# Side-chain replacements in a nanobody designed against a plasmid stabilization protein

The target is a plasmid stabilization protein from the Nitrospinae/Tectomicrobia group.

Target sequence: MIPVIFHQDAEAELKEAIAYYERQRAGLGISFQTEVEEAVQLIQQNPRRFPRHHEFGLRGYQTKRFPYTIFYLELDEAAWIVAVAHQRRRPGYWAHRISM

Starting nanobody, numbered sequentially along the chain: QVQLQESGGGLVQPGGSLRLSCAASGLTSSIVPTGWFRQAPGKEREFVAMIISGSGYTDYADSVKGRFTISRDNGKNTVYLQMDSLKPEDTAVYYCAAKTIRRGGRITGNPKNSWGQGTQVTVSS

This is the structural model for those sequences.
Amino acid sequence: MIPVIFHQDAEAELKEAIAYYERQRAGLGISFQTEVEEAVQLIQQNPRRFPRHHEFGLRGYQTKRFPYTIFYLELDEAAWIVAVAHQRRRPGYWAHRISM
Amino acid sequence: QVQLQESGGGLVQPGGSLRLSCAASGLTSSIVPTGWFRQAPGKEREFVAMIISGSGYTDYADSVKGRFTISRDNGKNTVYLQMDSLKPEDTAVYYCAAKTIRRGGRITGNPKNSWGQGTQVTVSS
Repeated sequence: MIPVIFHQDAEAELKEAIAYYERQRAGLGISFQTEVEEAVQLIQQNPRRFPRHHEFGLRGYQTKRFPYTIFYLELDEAAWIVAVAHQRRRPGYWAHRISM
Repeated sequence: QVQLQESGGGLVQPGGSLRLSCAASGLTSSIVPTGWFRQAPGKEREFVAMIISGSGYTDYADSVKGRFTISRDNGKNTVYLQMDSLKPEDTAVYYCAAKTIRRGGRITGNPKNSWGQGTQVTVSS
């Protein structure tokens, strides 16, 4: 299994979403966190597992119960989680995170 | 600590081609992303191109799209910039740059680029 690295803004998005859902209903934030953690483990086992978006080259996992996509890049020796993106956000709002 | 070594700069006529190389050494972490910047006299350093290791994602400044191609030799930790149809406006010192991600760590903030020493490209008739 390869290591996983979160961009600090992706980590912030994850924490914000967990807190939001827990405020909506006790245990809902934990359910979101669990789905994300399971997806991350799948990425660690096979970083090419999820489809690639041609224009940006990132791969995406769409959560099943929640309106979020986890965008990531496979690297030589790691997977880099770039965004935990709500589907209503402007597509590509996170693009600056992979720029130089 | 990553060390970057550029090569391939020189003098070329308009319309000519050059290929720059950037070799990375001292890797204790993953390199993401790697790219090229340039600085003409009296101007600010500007982005030229970048590539993300592993995925192969590339991005280019509008001024070089269709003329420059960035590529990577995965086995050699070397990134190339193929520069075709060179114009006098491309004259600059070209710098290789990379960001690194610590193995097992988190990216904290927006890590600064590591820079090479630069290689001069001069396009003149």

All structures and effects on binding described here are computed, not measured.

## CDR3 and its approach to the target

The first trial puts tyrosine in place of the binder's Asn113, a CDR3 residue that only grazes Met100, the target's last residue. The variant ranks higher than the starting design and becomes the template, the best design so far, on which further replacements are made. Tyr113 lies against Met100, as does the binder's framework residue Phe47, so the gain may come from better enclosure of the nonpolar methionine.

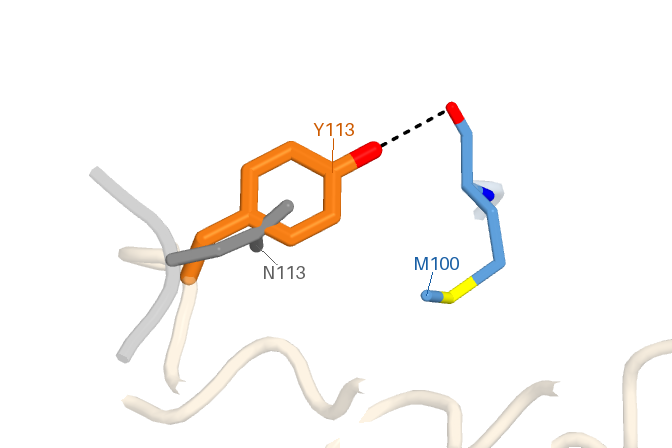
Tyrosine in place of Asn113 beside target Met100, with the old side chain gray, the new one orange and the target blue. The close-ups each come from a single predicted structure, whose polar contacts are dashed; the discussion ignores those that don't recur across predictions.

The next trial combines histidine in place of Ile107, whose backbone hydrogen-bonds to that of target Phe6, with leucine in place of Tyr113, the new partner of Met100. Predicted affinity increases, and both replacements enter the template. His107 keeps the backbone bond, while Leu113 only brushes Met100 and Phe47 loses its contact. These contacts do not explain the gain, and neither replacement can be credited alone.

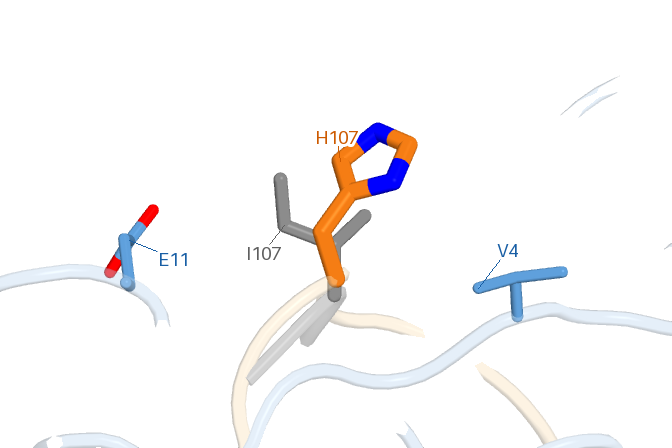
Histidine in place of Ile107, with target Val4 and Glu11.

## CDR2 and the surroundings of Met100

Phenylalanine is tried in place of Gly54, a CDR2 residue whose backbone hydrogen-bonds to target Arg52. The design scores below the template and is set aside. The bond survives and the ring reaches target Glu74, Leu75 and Asp76, but the binder's Lys99, Ile101 and Arg103 lose contacts with Met100, Leu75 and Ala78, respectively. The added bulk may shift how the binder sits.

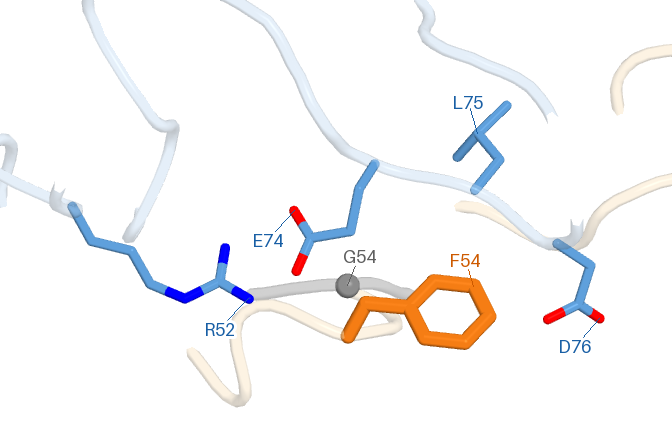
Phenylalanine in place of Gly54, with target Arg52, Glu74, Leu75 and Asp76.

At the end of CDR1, valine goes in place of Gly35, which has marginal contact with target Met100. This variant is predicted to bind far more weakly and is dropped. Val35 meets the methionine, but the binder's Pro33 and Met50 no longer do, suggesting that glycine leaves room that Met100 needs.

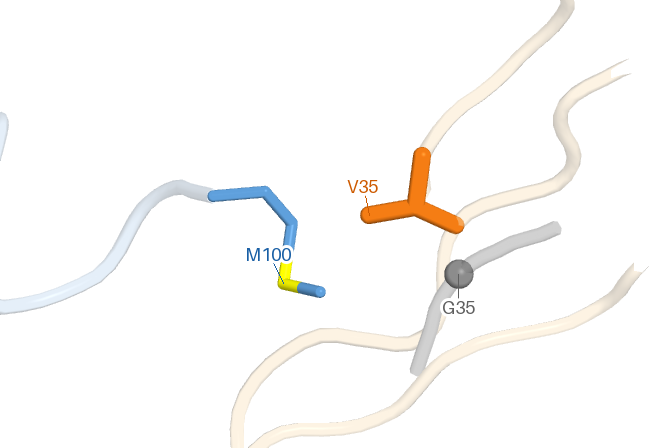
Valine in place of Gly35, with target Met100.

## The polar stretch of CDR3

The binder's Arg103 rests against target Glu77 and Ala78 and forms a salt bridge with Glu77. With leucine in its place, the ranking is about the same, and the template stands. Leu103 merely skims target Ile5 and Ala78, so the salt bridge appears dispensable.

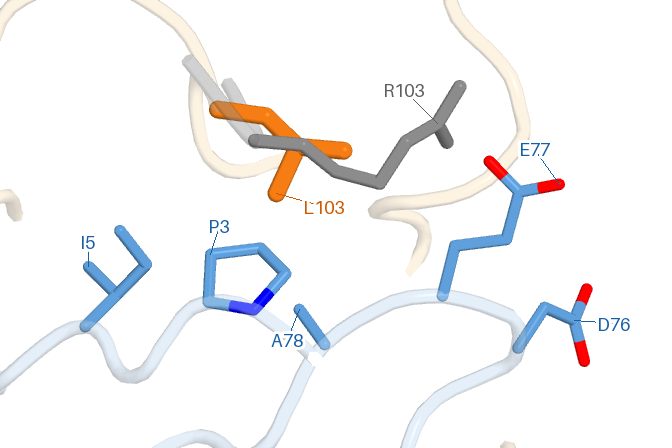
Leucine in place of Arg103, with target Pro3, Ile5, Asp76, Glu77 and Ala78.

Asparagine in place of the same Arg103 tests a short, polar substitute for that partner of Glu77. Predicted affinity hardly moves, and arginine stays. Asn103 has little contact with Glu77, while the binder's Arg106 gains a salt bridge with target Glu37 and its Gly109 loses a hydrogen bond to Trp80. The loop seems able to trade polar contacts at little cost.

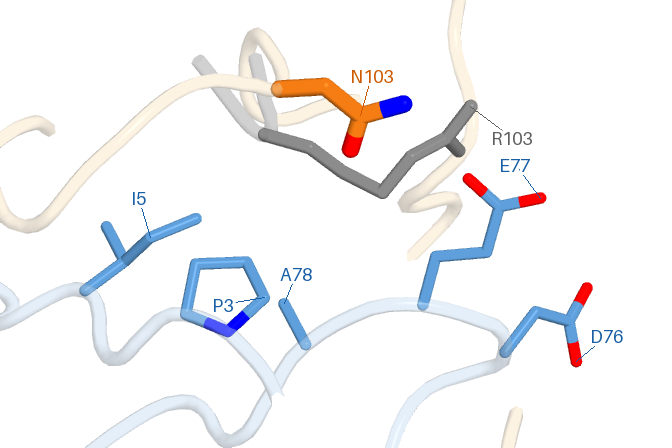
Asparagine in place of Arg103, with target Pro3, Ile5, Asp76, Glu77 and Ala78.

Lysine is then put in place of Arg106, which has no consistent target contact in the template. The variant scores level with the template and is not adopted. Lysine finds no steady partner either, and it preserves the positive charge, which probably explains the indifference.

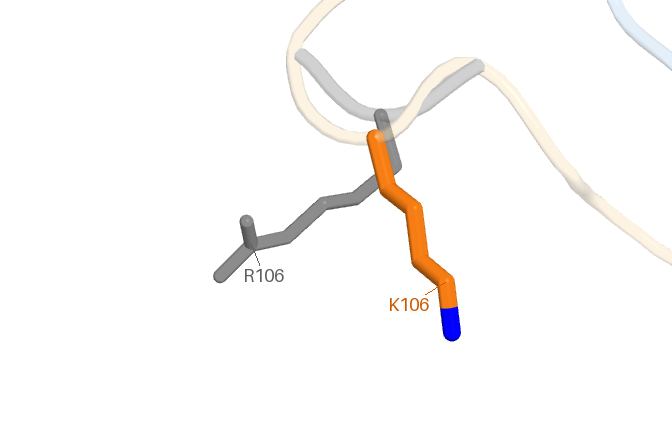
Lysine in place of Arg106, with no target residue close enough to be drawn.

## Side chains facing Leu73, Leu75 and the target's C-terminus

Two CDR2 replacements come together: leucine in place of Met50, which lies against target Ser99 and Met100, and valine in place of Ser53, which lightly touches Leu73 and Leu75. The pair ranks far lower and is discarded. Leu50 keeps only Met100, Val53 makes only glancing contacts, and CDR3 loses contacts with target Leu75, Ala78 and Trp80. Either branched side chain could be disturbing the fit.

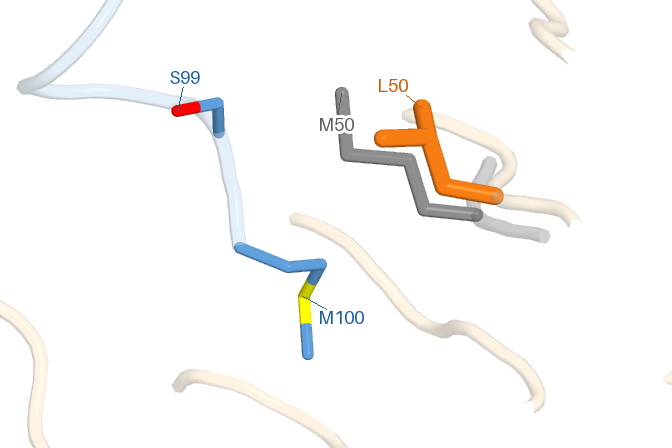
Leucine in place of Met50, with target Ser99 and Met100.

At the base of CDR3, isoleucine goes in place of Ala97, another residue at the fringe of target Met100. Predicted affinity decreases sharply, so alanine remains. Ile97 contacts the methionine, but the binder's Lys99 loses it and Ile101 loses target Leu75. As at position 35, a larger side chain probably crowds the space for Met100.

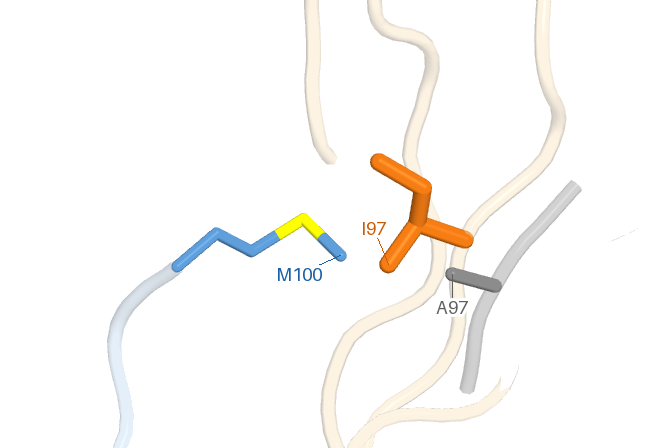
Isoleucine in place of Ala97, with target Met100.

Valine in place of Ile52 shortens a CDR2 side chain that sits against target Leu73 and Ile98. The design is predicted to bind more tightly and becomes the template. Val52 retains Leu73 and gives up Ile98. With no new contact to account for the gain, one possibility is that the smaller residue eases a tight fit.

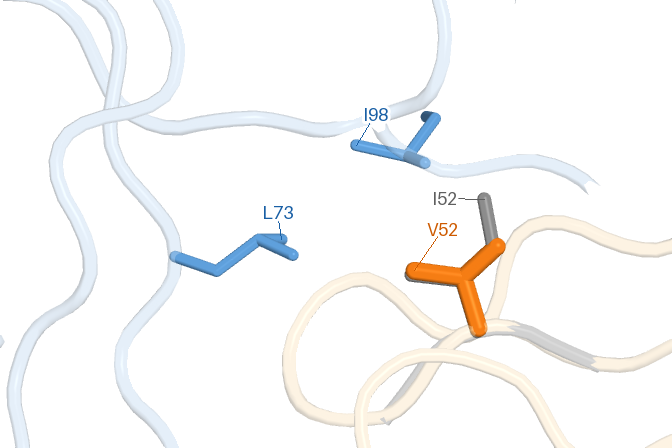
Valine in place of Ile52, with target Leu73 and Ile98.

The following trial puts tryptophan in place of Ile31 in CDR1 and phenylalanine in place of Ser53. Both old residues graze target Leu75, and Ser53 also grazes Leu73. The result scores far below the template and is not kept. Neither ring makes firmer contact, and hydrogen bonds from the binder's Ser30 to Asp76 and from Gly109 to Trp80 disappear. The bulk seems to disturb the interface without adding packing, though the two effects cannot be separated.

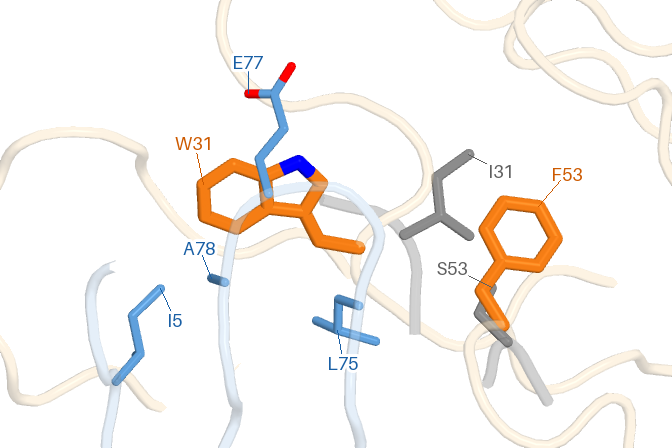
Tryptophan in place of Ile31 and phenylalanine in place of Ser53, with target Ile5, Leu75, Glu77 and Ala78.

Tyrosine is next put in place of Gly54, the backbone partner of target Arg52. It ranks lower, and glycine is retained. Tyr54 keeps that bond, lies along target Leu75 and Asp76, and hydrogen-bonds to Asp76. Both aromatic residues thus add contacts yet fare worse, perhaps because this turn needs the small size or backbone freedom of glycine.

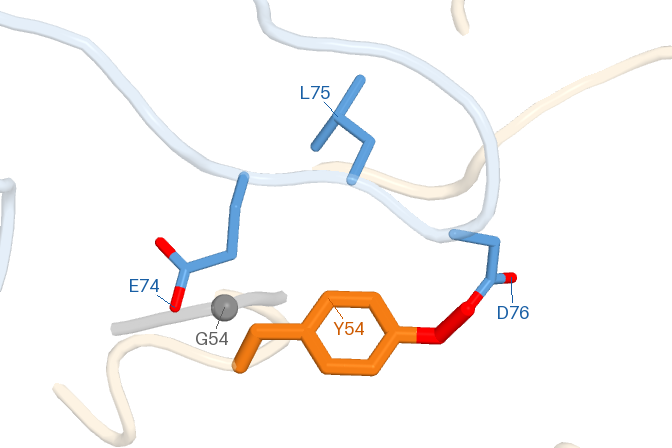
Tyrosine in place of Gly54, with target Glu74, Leu75 and Asp76.

## The surface around Trp80 and Phe6

In CDR1, isoleucine goes in place of Val32, which leans on target Trp80. Predicted affinity is essentially unchanged, and the template keeps valine. Ile32 holds the same contact, while the binder gains a salt bridge from Arg72 to Asp76 and loses the bond from Gly109 to Trp80. There appears to be room for one more carbon, but no reward for it.

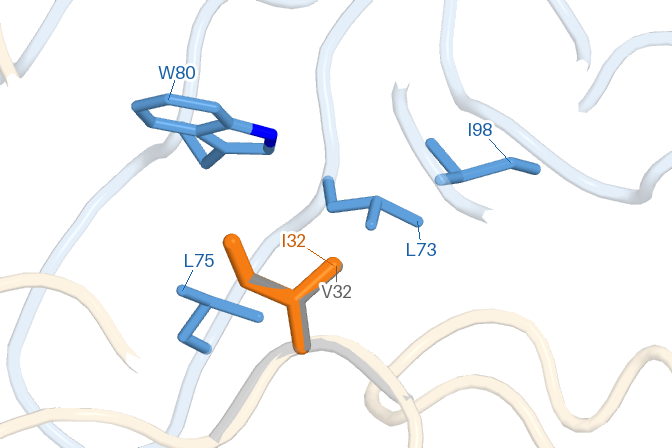
Isoleucine in place of Val32, with target Leu73, Leu75, Trp80 and Ile98.

Proline is tried in place of Arg106, which in the current template just brushes target Ile5. The two designs rank alike, and proline is not carried forward. Pro106 has no steady contact; the binder's His107 loses its bond to Phe6, Thr108 loses Gln8 and Glu11, and Asn110 settles against Gln8. This part of the loop seems to tolerate some rearrangement.

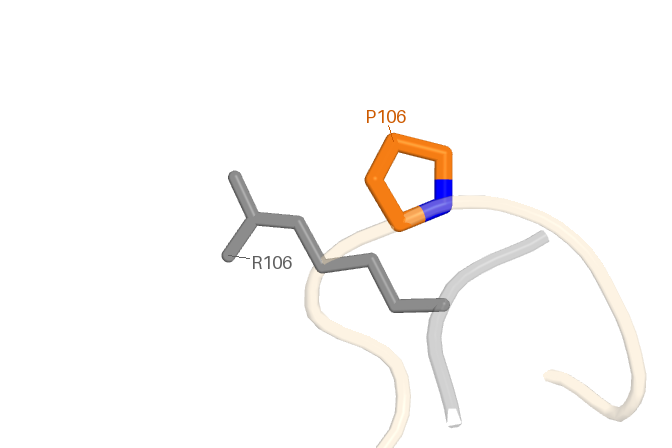
Proline in place of Arg106, with no target residue near enough to be drawn.

Alanine in place of Pro33, a partner of target Met100, is combined with arginine in place of Gly109, whose backbone hydrogen-bonds to target Phe6 and Trp80. The variant is predicted to bind more weakly and is left behind. Ala33 still contacts Met100, but Arg109 makes neither bond and only skims target Gln8. The lost backbone pairing is a plausible cause, although the alanine may contribute.

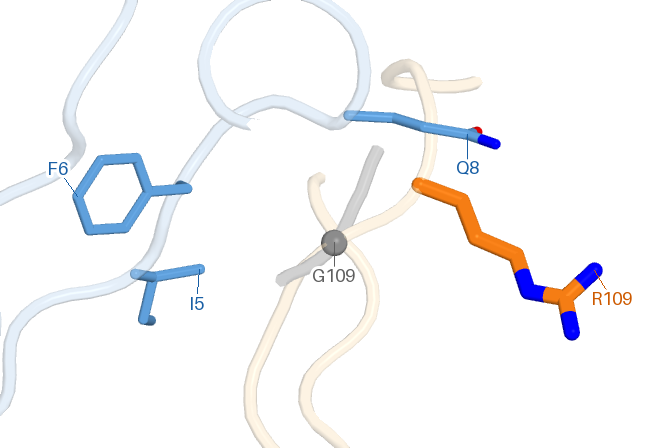
Arginine in place of Gly109, with target Ile5, Phe6 and Gln8.

Leucine goes in place of Ile101, the CDR3 residue that spans target Ile5, Leu75 and Trp80. The design scores about the same, leaving the template as it is. Leu101 retains Ile5 and Trp80, and the binder's Arg103 moves from Glu77 to Asp76. Either aliphatic shape apparently serves this nonpolar patch.

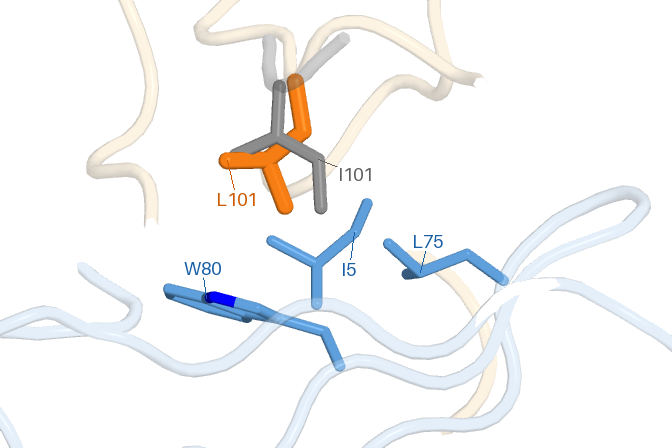
Leucine in place of Ile101, with target Ile5, Leu75 and Trp80.

Phenylalanine in place of Val32 enlarges the CDR1 side chain that rests on target Trp80. Predicted affinity decreases steeply, and the replacement is rejected. The ring reaches target Leu73, Leu75, Trp80 and Ile98, but the hydrogen bonds from Ser30 to Asp76 and from Gly109 to Trp80 are lost. Since isoleucine is tolerated, the ring probably exceeds the available space.

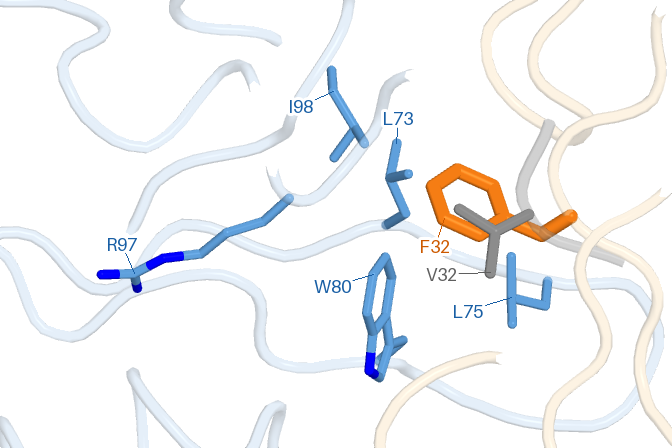
Phenylalanine in place of Val32, with target Leu73, Leu75, Trp80, Arg97 and Ile98.

Histidine is put in place of Arg103, which lies against target Glu77 and Ala78. The ranking shows no clear change, and the template is retained. His103 contacts target Pro3, Ile5 and Ala78 instead. Like leucine and asparagine, it suggests that this position has little chemical preference.

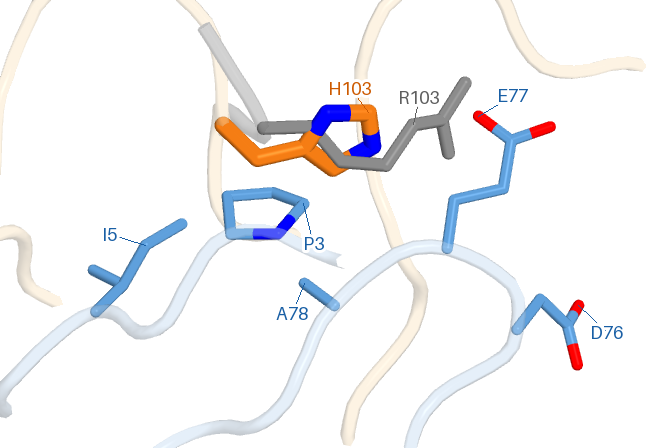
Histidine in place of Arg103, with target Pro3, Ile5, Asp76, Glu77 and Ala78.

## What the target asks of a binder

The best design carries valine in place of Ile52, histidine in place of Ile107 and leucine in place of Asn113. It ranks far higher than the starting nanobody, and its interface is predicted with confidence.

Final sequence: QVQLQESGGGLVQPGGSLRLSCAASGLTSSIVPTGWFRQAPGKEREFVAMIVSGSGYTDYADSVKGRFTISRDNGKNTVYLQMDSLKPEDTAVYYCAAKTIRRGGRHTGNPKLSWGQGTQVTVSS

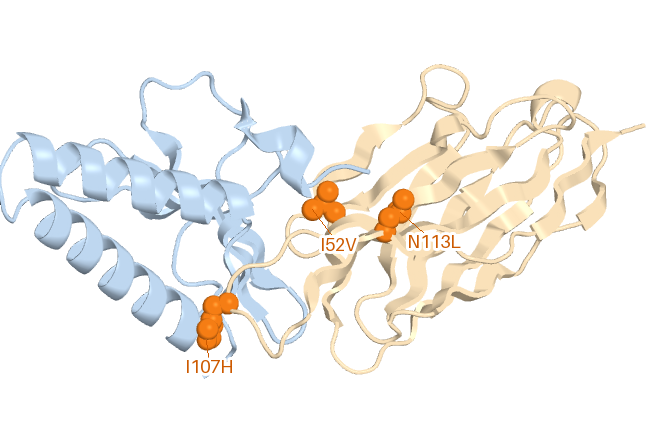
The final complex, with the target pale blue, the binder pale orange and the side chains that differ from the start as orange spheres.

The predictions favor a binder that surrounds target Met100 without crowding it. The binder's Pro33, Phe37, Met50 and Lys99 provide the contacts, while positions 35 and 97 do best as glycine and alanine. Nearby, position 113 fares better as tyrosine than as asparagine, and leucine serves there in combination with His107.

On the nonpolar surface formed by target Ile5, Leu73, Leu75 and Trp80, the predictions favor modest aliphatic side chains: valine or isoleucine at binder position 32, valine at 52, and isoleucine or leucine at 101. They also favor keeping Gly54, whose backbone bonds to target Arg52, and probably Gly109, which pairs with target Phe6. Positions 103 and 106 are permissive, and neither appears to need a positive charge.

The main thing to avoid is excess bulk: aromatic rings at 32 or 54, branched residues at 35 or 97, and possibly larger residues at 53, which were tried only alongside other replacements. Against this target, a side chain that gains contacts of its own often lowers predicted affinity.